User: My target is an Acinetobacter protein with a histidine kinase/HSP90-like ATPase domain, and my binder is a 64-residue minibinder.

Target: MKNFSGIAQITDDGIKKHFKNMEPYKAIFELVWNGFDARASNVNVRLHKNALGTVDSVSICDDGDGIDLLNLDNSFQKFNESNKKNDDDLHGSHGRGRLAFHKLANEAVWFTKYKNENAKIRISADTISKYEGELISTENQMGFVSNLKSGTCVVLSSLYPKFKFPSDESFLDSIKKDFVHDKKRQLIEIMA

Starting binder: MSSSERLRRLQEAIEEAVRSSDDEDDDFVFFVPRLSDEDLARLVAFAAEIARQNPHVRFRLIRL

Predicted starting complex, target first:
């Protein structure tokens, strides 16, 4: 089993300042766009409810190319202080949008398959400048990802308690606000 | 990729997401790329069938 890690040249606080004006629920939307940037045919968001009906984790899964580990390391090396001060670069940040998870959660784990290589990558919000990764076997891969040619699921956990991370209505309201100027985008409720 | 292959992948993604939910009351939101009205109608019909078979989950589609 091969373990690897990387670290950005900018401090944890410097990274977090880049996102200080981001609406927290928009972080999920940024993670959705990572999938489409990886040429996914779709992206799904799962709000996992525990037995009490409380959302205790969120996963964002795609059938895209997967995470190229060299590109992951390069994006950490290219995240610097001058880029941090330019909020307009968020959508063009070459994968830096994945760090948006810290607006909602203390931890994110990416389960990914890229060109038949399976990996798990973990980033903690309190040490957001560092990632820890592990090459994993197919048996240790998430079922959704292992059944794909390639793809990625990011699992957000330790969601902040001050956000009553709500049922899908608050999440969908945030998405609708981002989409209000595009009449081709629709929310379609599936009724049984 | 052909339109029929794209539709098949979307259907497989819905099935796998439901399979991963086991016994929980999960909410799923699928972001789908721009589809023809015909392919979207087929996808909606498929999702409705899956929802009927799995009453413990809710599905929403967002057409991009």
């Amino acid at each position: 089993m091969k373990n690897f890690s990387g670290i950005a040249q900018i401090t944890d606080d410097g990274i977090k300042k880049h996102f200080k004006n981001m609406e927290p629920y928009k972080a999920i939307f940024e993670l959705v766009w990572n999938g489409f940037d990886a040429r996914a045919s779709n992206v799904n968001v799962r709000l996992h409810k525990n037995a009490l009906g409380t959302v205790d984790s969120v996963s964002i899964c795609d059938d895209g190319d997967g995470i190229d580990l060299l590109n992951l390391d390069n994006s950490f090396q290219k995240f610097n202080e001058s880029n941090k001060k330019n909020d307009d670069d968020l959508h063009g940040s070459h994968g830096r949008g994945r760090l948006a998870f810290h607006k909602l959660a203390n931890e994110a784990v990416w389960f990914t398959k890229y060109k038949n290589e399976n990996a798990k990558i973990r980033i903690s919000a309190d040490t957001i400048s560092k990632y820890e990764g592990e090459l994993i076997s197919t048996e240790n891969q998430m079922g959704f990802v292992s059944n794909l040619k390639s793809g990625t699921c990011v699992v957000l956990s330790s969601l902040y308690p001050k956000f009553k991370f709500p049922s899908d209505e608050s999440f969908l309201d945030s998405i609708k606000k981002d989409f209000v100027h595009d009449k081709k985008r629709q929310l379609i409720e599936i009724m049984a | 990729m052909s339109s029929s292959e794209r539709l098949r992948r979307l259907q497989e993604a819905i099935e796998e997401a439901v399979r991963s939910s086991d016994d929980e009351d999960d909410d799923f939101v699928f972001f789908v790329p721009r589809l023809s009205d015909e392919d979207l109608a087929r996808l909606v019909a498929f999702a409705a069938e899956i929802a009927r078979q799995n009453p413990h989950v809710r599905f929403r589609l967002i057409r991009l």

What is the site like?

Expert: The binder's first strand pairs with the target strand around V43 to L47, and its second with target Q186 to I190. Target helices contribute hydrophobic residues, including V32, F36 and F179. All structures and binding effects here are computed, not measured. Each step makes substitutions in the template, the best binder so far.

User: V29 touches target F171, and F30 lies against target N44. Would ordering V29A with F30Q give me a better binder?

Expert: No, the prediction is a worse binder. Q30 hydrogen-bonds to target N42 and N44, while A29 keeps its backbone pairing but loses target F171. The new polar contacts may not repay the lost hydrophobic packing.

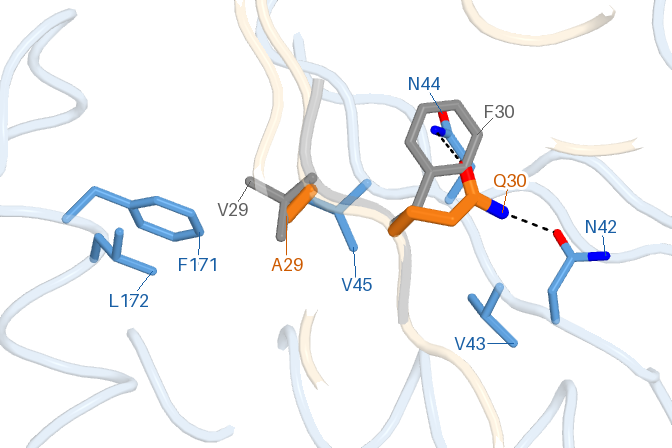
V29A and F30Q near target N42, N44 and F171, with old side chains gray, new ones orange and target residues blue. The close-ups each come from a single predicted structure, whose polar contacts are dashed; a bond that most other predictions lack is treated as absent in the text.

User: F31 nestles among target V32, F36, V43, V45 and F179, and L64 touches target F36 and F179. Do F31L and L64A improve binding?

Expert: No, predicted binding is far worse, with no reliable placement on the target. Both substitutions shrink side chains on one hydrophobic patch, probably leaving it underfilled.

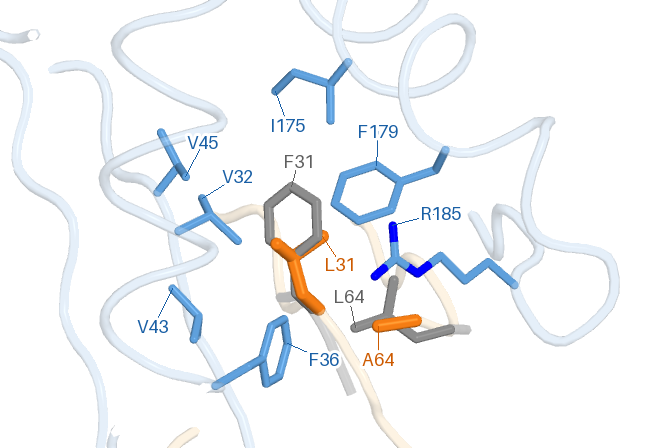
F31L and L64A beside target V32, F36 and F179.

User: E16 hydrogen-bonds to target N147 and the backbone of target F144, and F30 contacts target N44. Evaluate E16Q with F30V: better, worse or equivalent?

Expert: Far worse, as modelled. No convincing complex forms, so there are no contacts to show which substitution is responsible.

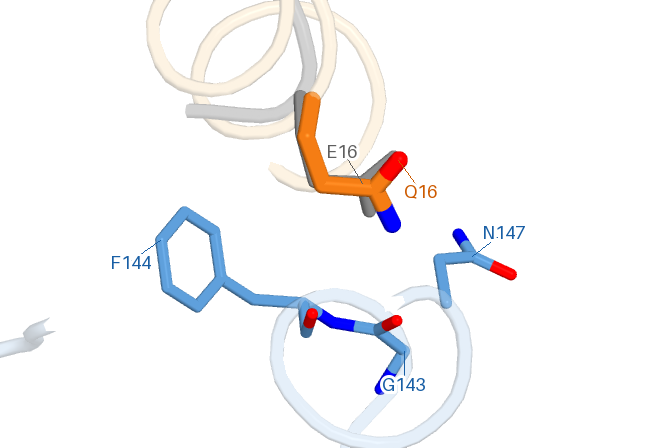
E16Q, laid onto the template's pose, near target F144 and N147.

User: A47 touches target I190, and L64 meets target F36 and F179. Would A47L with L64S be a better order?

Expert: No, expect a far worse binder, with no dependable pose. Leucine may crowd a tight spot, and small, polar serine seems ill suited to the aromatic patch.

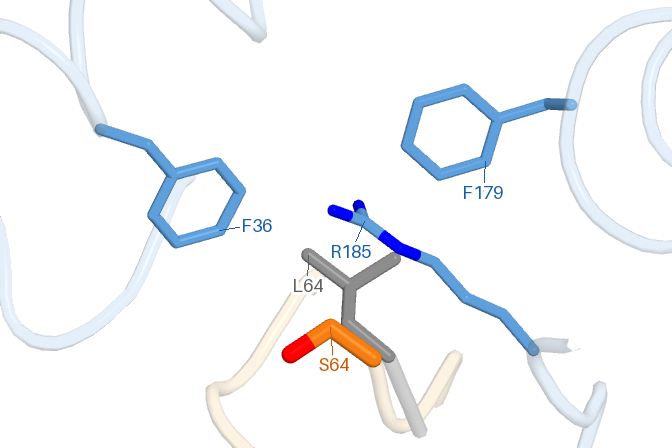
L64S beside target F36, F179 and R185.

User: R9 grazes target S41, N42 and D63, while F31 fills the hydrophobic pocket. Does R9W with F31E raise affinity?

Expert: No, computed affinity falls sharply, and the binder's position becomes uncertain. Burying glutamate's charge among nonpolar residues is the likely cost, though W9 could contribute.

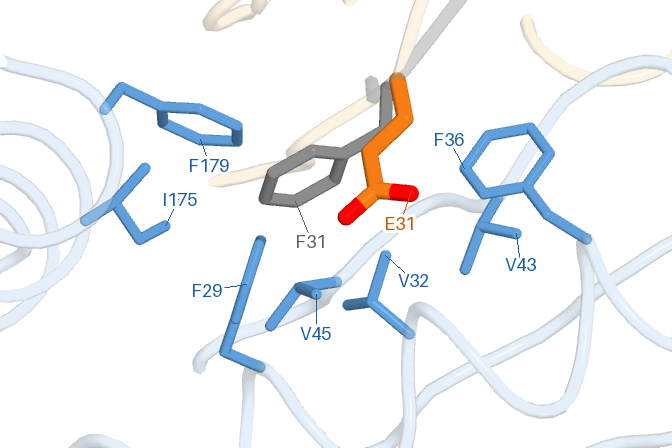
F31E, laid onto the template's pose, among target V32, F36 and F179.

User: D25 skims target K49. R60 lies against target L172 and L187 and forms salt bridges with target D168 and E189. How do D25Q and R60Y rate?

Expert: Far better in the prediction, and this becomes the template. Q25 makes a backbone hydrogen bond with target K49, and Y60 rests against target L172 and E189. Binder V29 also gains target I175, and binder I62 gains target F179. Longer strand pairing and aromatic packing may together outweigh the lost salt bridges.

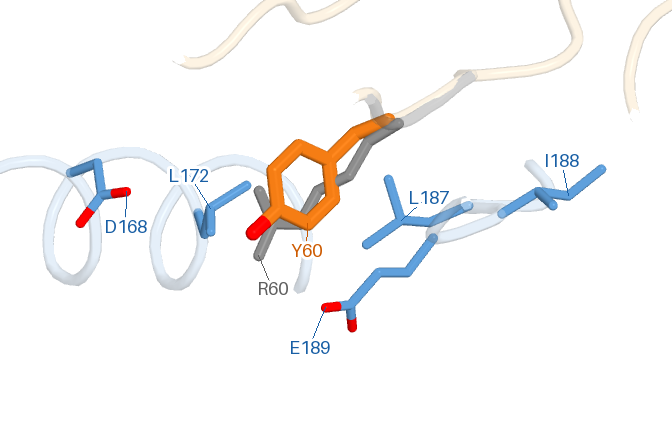
R60Y near target D168, L172 and E189.

User: F31 now contacts target V32, F36 and F179, and A47 touches target I190. Would F31L with A47G give me a better binder?

Expert: No, a far worse one is predicted. L31 stays in the pocket and touches target V43, but loses target F179. Both G47 and binder F59 lose their packing with target I190. Smaller side chains probably loosen both patches, and glycine may weaken the helix.

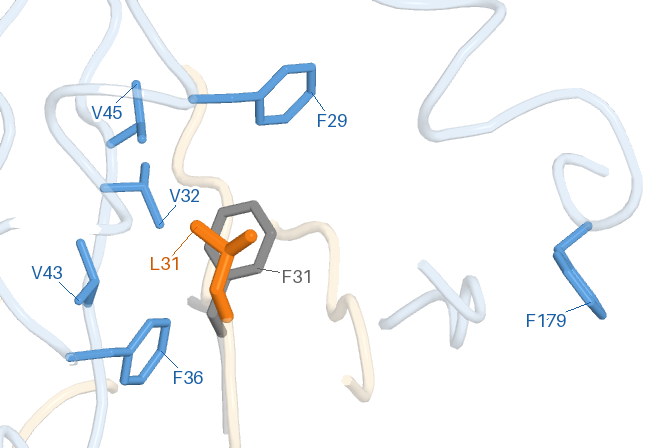
F31L among target V32, F36, V43 and F179.

User: R19 only brushes target N147, and E24 hydrogen-bonds to target H48. Do R19F and E24M help binding?

Expert: No, modelled binding is much worse. F19 finds no lasting partner, and M24 shifts to target K49, N50 and A51. Losing the histidine hydrogen bond while exposing a nonpolar ring may explain it.

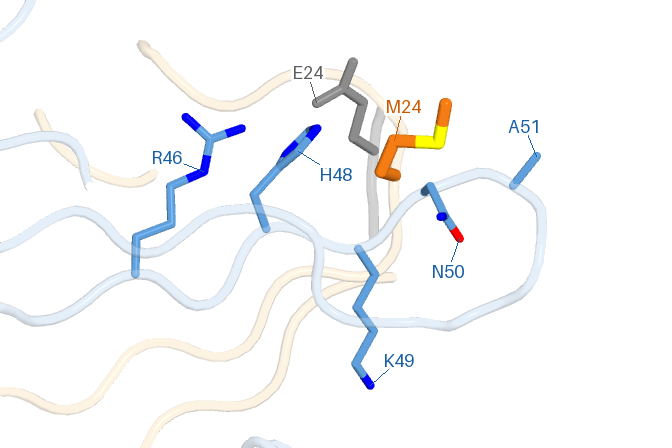
E24M near target H48, K49, N50 and A51.

User: D27 pairs with the backbone of target L47 and forms a salt bridge with target K49, but sits near the like charge of target D168. P33 touches target S41. What is the verdict on D27N with P33L?

Expert: Far worse, by prediction. N27 loses both the pairing and the salt bridge, L33 makes only glancing contacts, and binder E24 and D26 lose hydrogen bonds to target H48. This end of the strand appears to come loose.

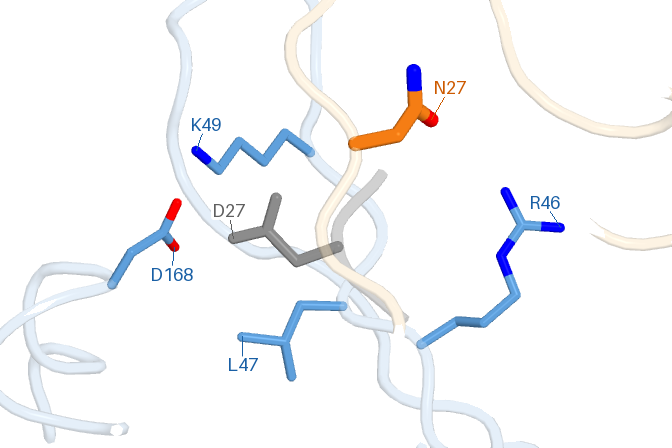
D27N near target R46, L47, K49 and D168.

User: A13 lightly touches target N42 and F144, and A17 has no consistent contact. Would ordering A13D with A17D be an upgrade?

Expert: No, expect a far worse binder that finds no settled pose. Aspartate favors helices less than alanine does, and its charge may sit badly near target F144.

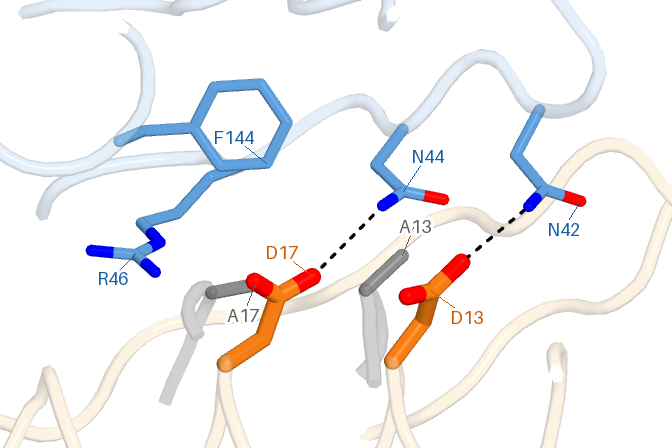
A13D and A17D near target N42, N44, R46 and F144.

User: R9 now forms a salt bridge with target D63, and binder R63 holds target Q186 through both backbone and side chain. Does R9N with R63Y bind better?

Expert: No, it is predicted to bind worse. N9 hydrogen-bonds to target S41 instead, and Y63 keeps only the backbone pairing. The arginines' long polar reach is probably missed at one or both positions.

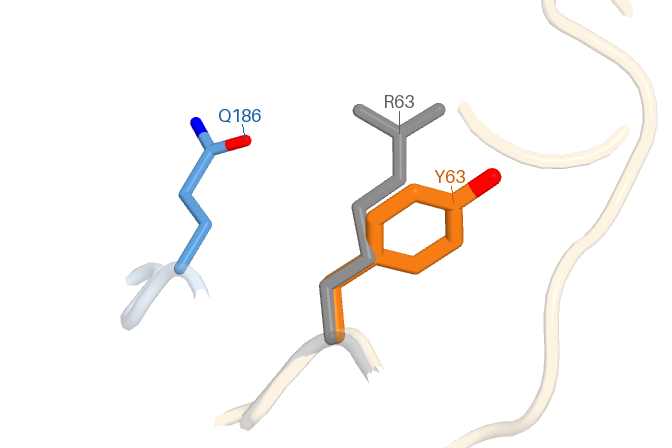
R63Y beside target Q186.

User: A17 still lacks a regular partner, and Y60 contacts target L172 and E189. Is A17R with Y60F better, worse or equivalent?

Expert: Equivalent, as computed, so the template stays. R17 hydrogen-bonds to target N44 and S59 and touches target F144, but approaches the positive target R46, which may cancel the gain. F60 contacts target L187 and E189, suggesting the hydroxyl is dispensable.

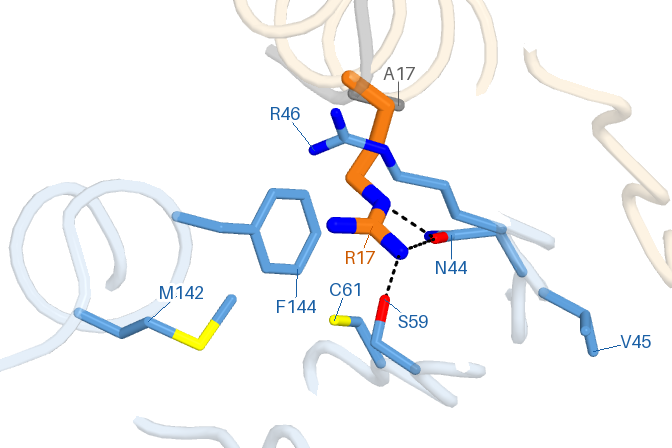
A17R near target N44, R46, S59 and F144.

User: F28 lies along target R46, and F31 contacts target V32, F36 and F179. Would F28L with F31V be an improvement?

Expert: No, the modelled binder is far worse. L28 keeps target R46, but V31 falls short of target F179, as L31 does. That recurring loss suggests the pocket needs phenylalanine's reach, though neither substitution is tested alone.

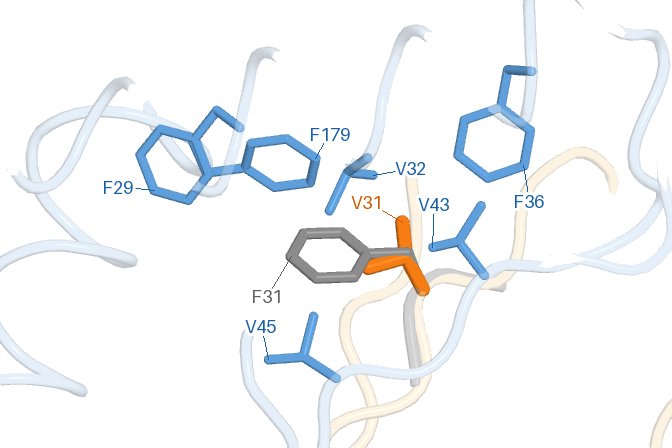
F31V among target V32, F36 and F179.

User: L10 touches target N42, and D27 bridges to target K49 while close to target D168. Do L10A and D27E strengthen binding?

Expert: Yes, predicted binding goes up, and both enter the template. E27 keeps the backbone pairing and salt bridge without the close approach to target D168, plausibly easing repulsion. A10 only grazes target N42, while binder A13 gains target F144 and binder P33 gains target F36, so either substitution could be helping.

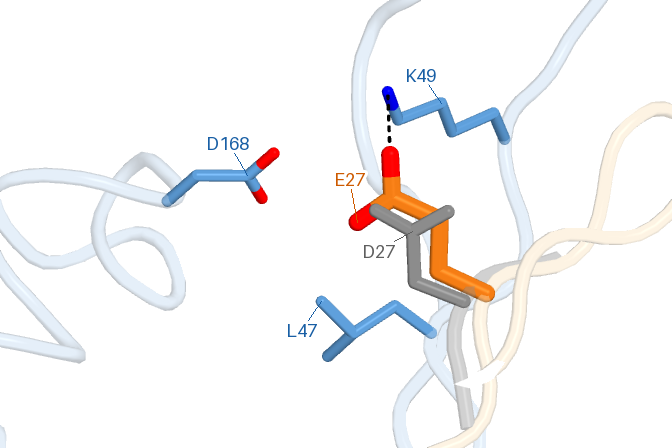
D27E near target L47, K49 and D168.

User: Binder V44 touches target I188, and binder A51 touches target A192. How do you rate V44E with A51R?

Expert: About equivalent in the prediction, so neither is kept. E44 contacts target I190 instead, R51 stays on target A192, and binder L40 loses target I188. These positions may be exposed enough to tolerate charge.

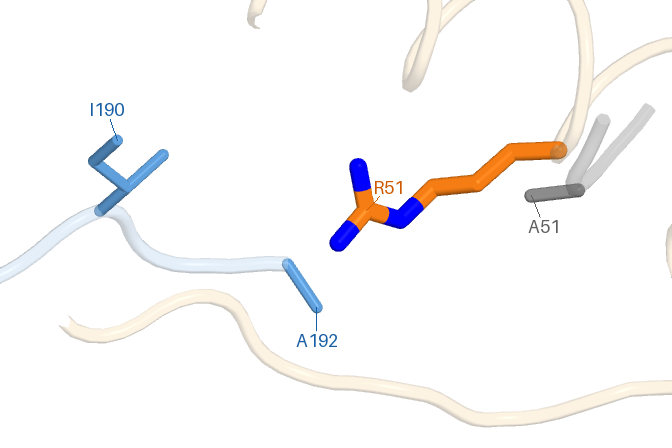
A51R near target I190 and A192.

User: L61 pairs with the backbone of target I188 and touches target I190, while R63 pairs with and lies against target Q186. Would L61Q with R63A be worth ordering?

Expert: No, it is predicted to be far worse, with no trustworthy pose. Backbone pairing remains chemically possible, so this strand probably needs side-chain support too.

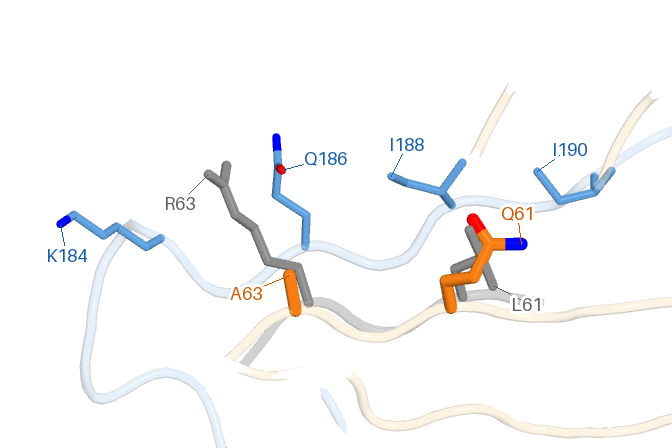
L61Q and R63A, laid onto the template's pose, near target Q186, I188 and I190.

User: E16 touches target F144 and hydrogen-bonds to target N147, and binder A51 contacts target A192. Does E16Q with A51Q bind better?

Expert: Yes, computed binding improves, and this becomes the template. Q16 keeps those contacts and also nestles against target N147. Q51 touches target I190 and hydrogen-bonds to its backbone, perhaps securing that edge. The credit cannot be divided, but glutamine's tolerance here suggests that F30V drives the earlier loss with E16Q.

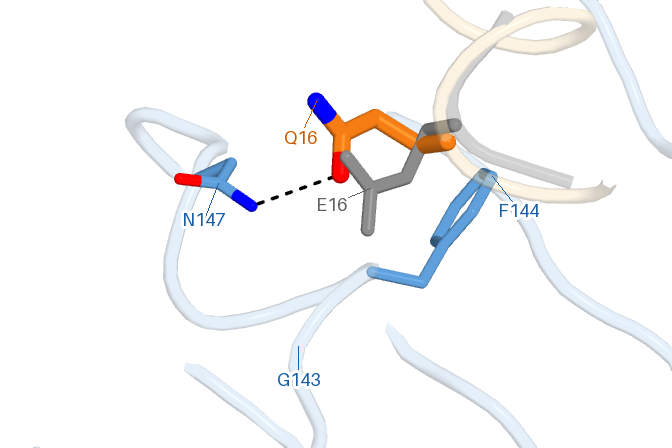
E16Q near target G143, F144 and N147.

User: Which design is best overall?

Expert: This template, which carries L10A, E16Q, D25Q, D27E, A51Q and R60Y. It is predicted to bind far better than the start, with a confidently modelled interface.

Final binder: MSSSERLRRAQEAIEQAVRSSDDEQDEFVFFVPRLSDEDLARLVAFAAEIQRQNPHVRFYLIRL

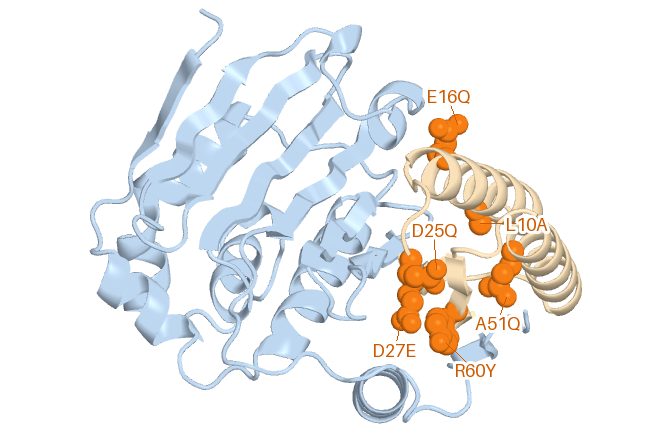
The final complex, with the target pale blue, the binder pale orange and side chains that differ from the start as orange spheres.

User: So what does this target want from a binder?

Expert: The predictions favor two binder strands paired with the target's backbone and supported by hydrophobic side chains. Keep F31 in the pocket of target V32, F36 and F179, with L64 alongside and V29 against target F171 and I175. Keep A47, F59 and L61 around target I190, and an aromatic ring at binder position 60.

At the polar edges, the favored designs have glutamate at 27 for target K49, E24 for target H48, R9 for target D63, R63 for target Q186, and glutamines at 16, 25 and 51.

Avoid smaller or charged residues at 31, small ones at 64, aspartates at 13 and 17 together, and changes that loosen either strand. Because the substitutions come in pairs, each single-position preference remains an inference.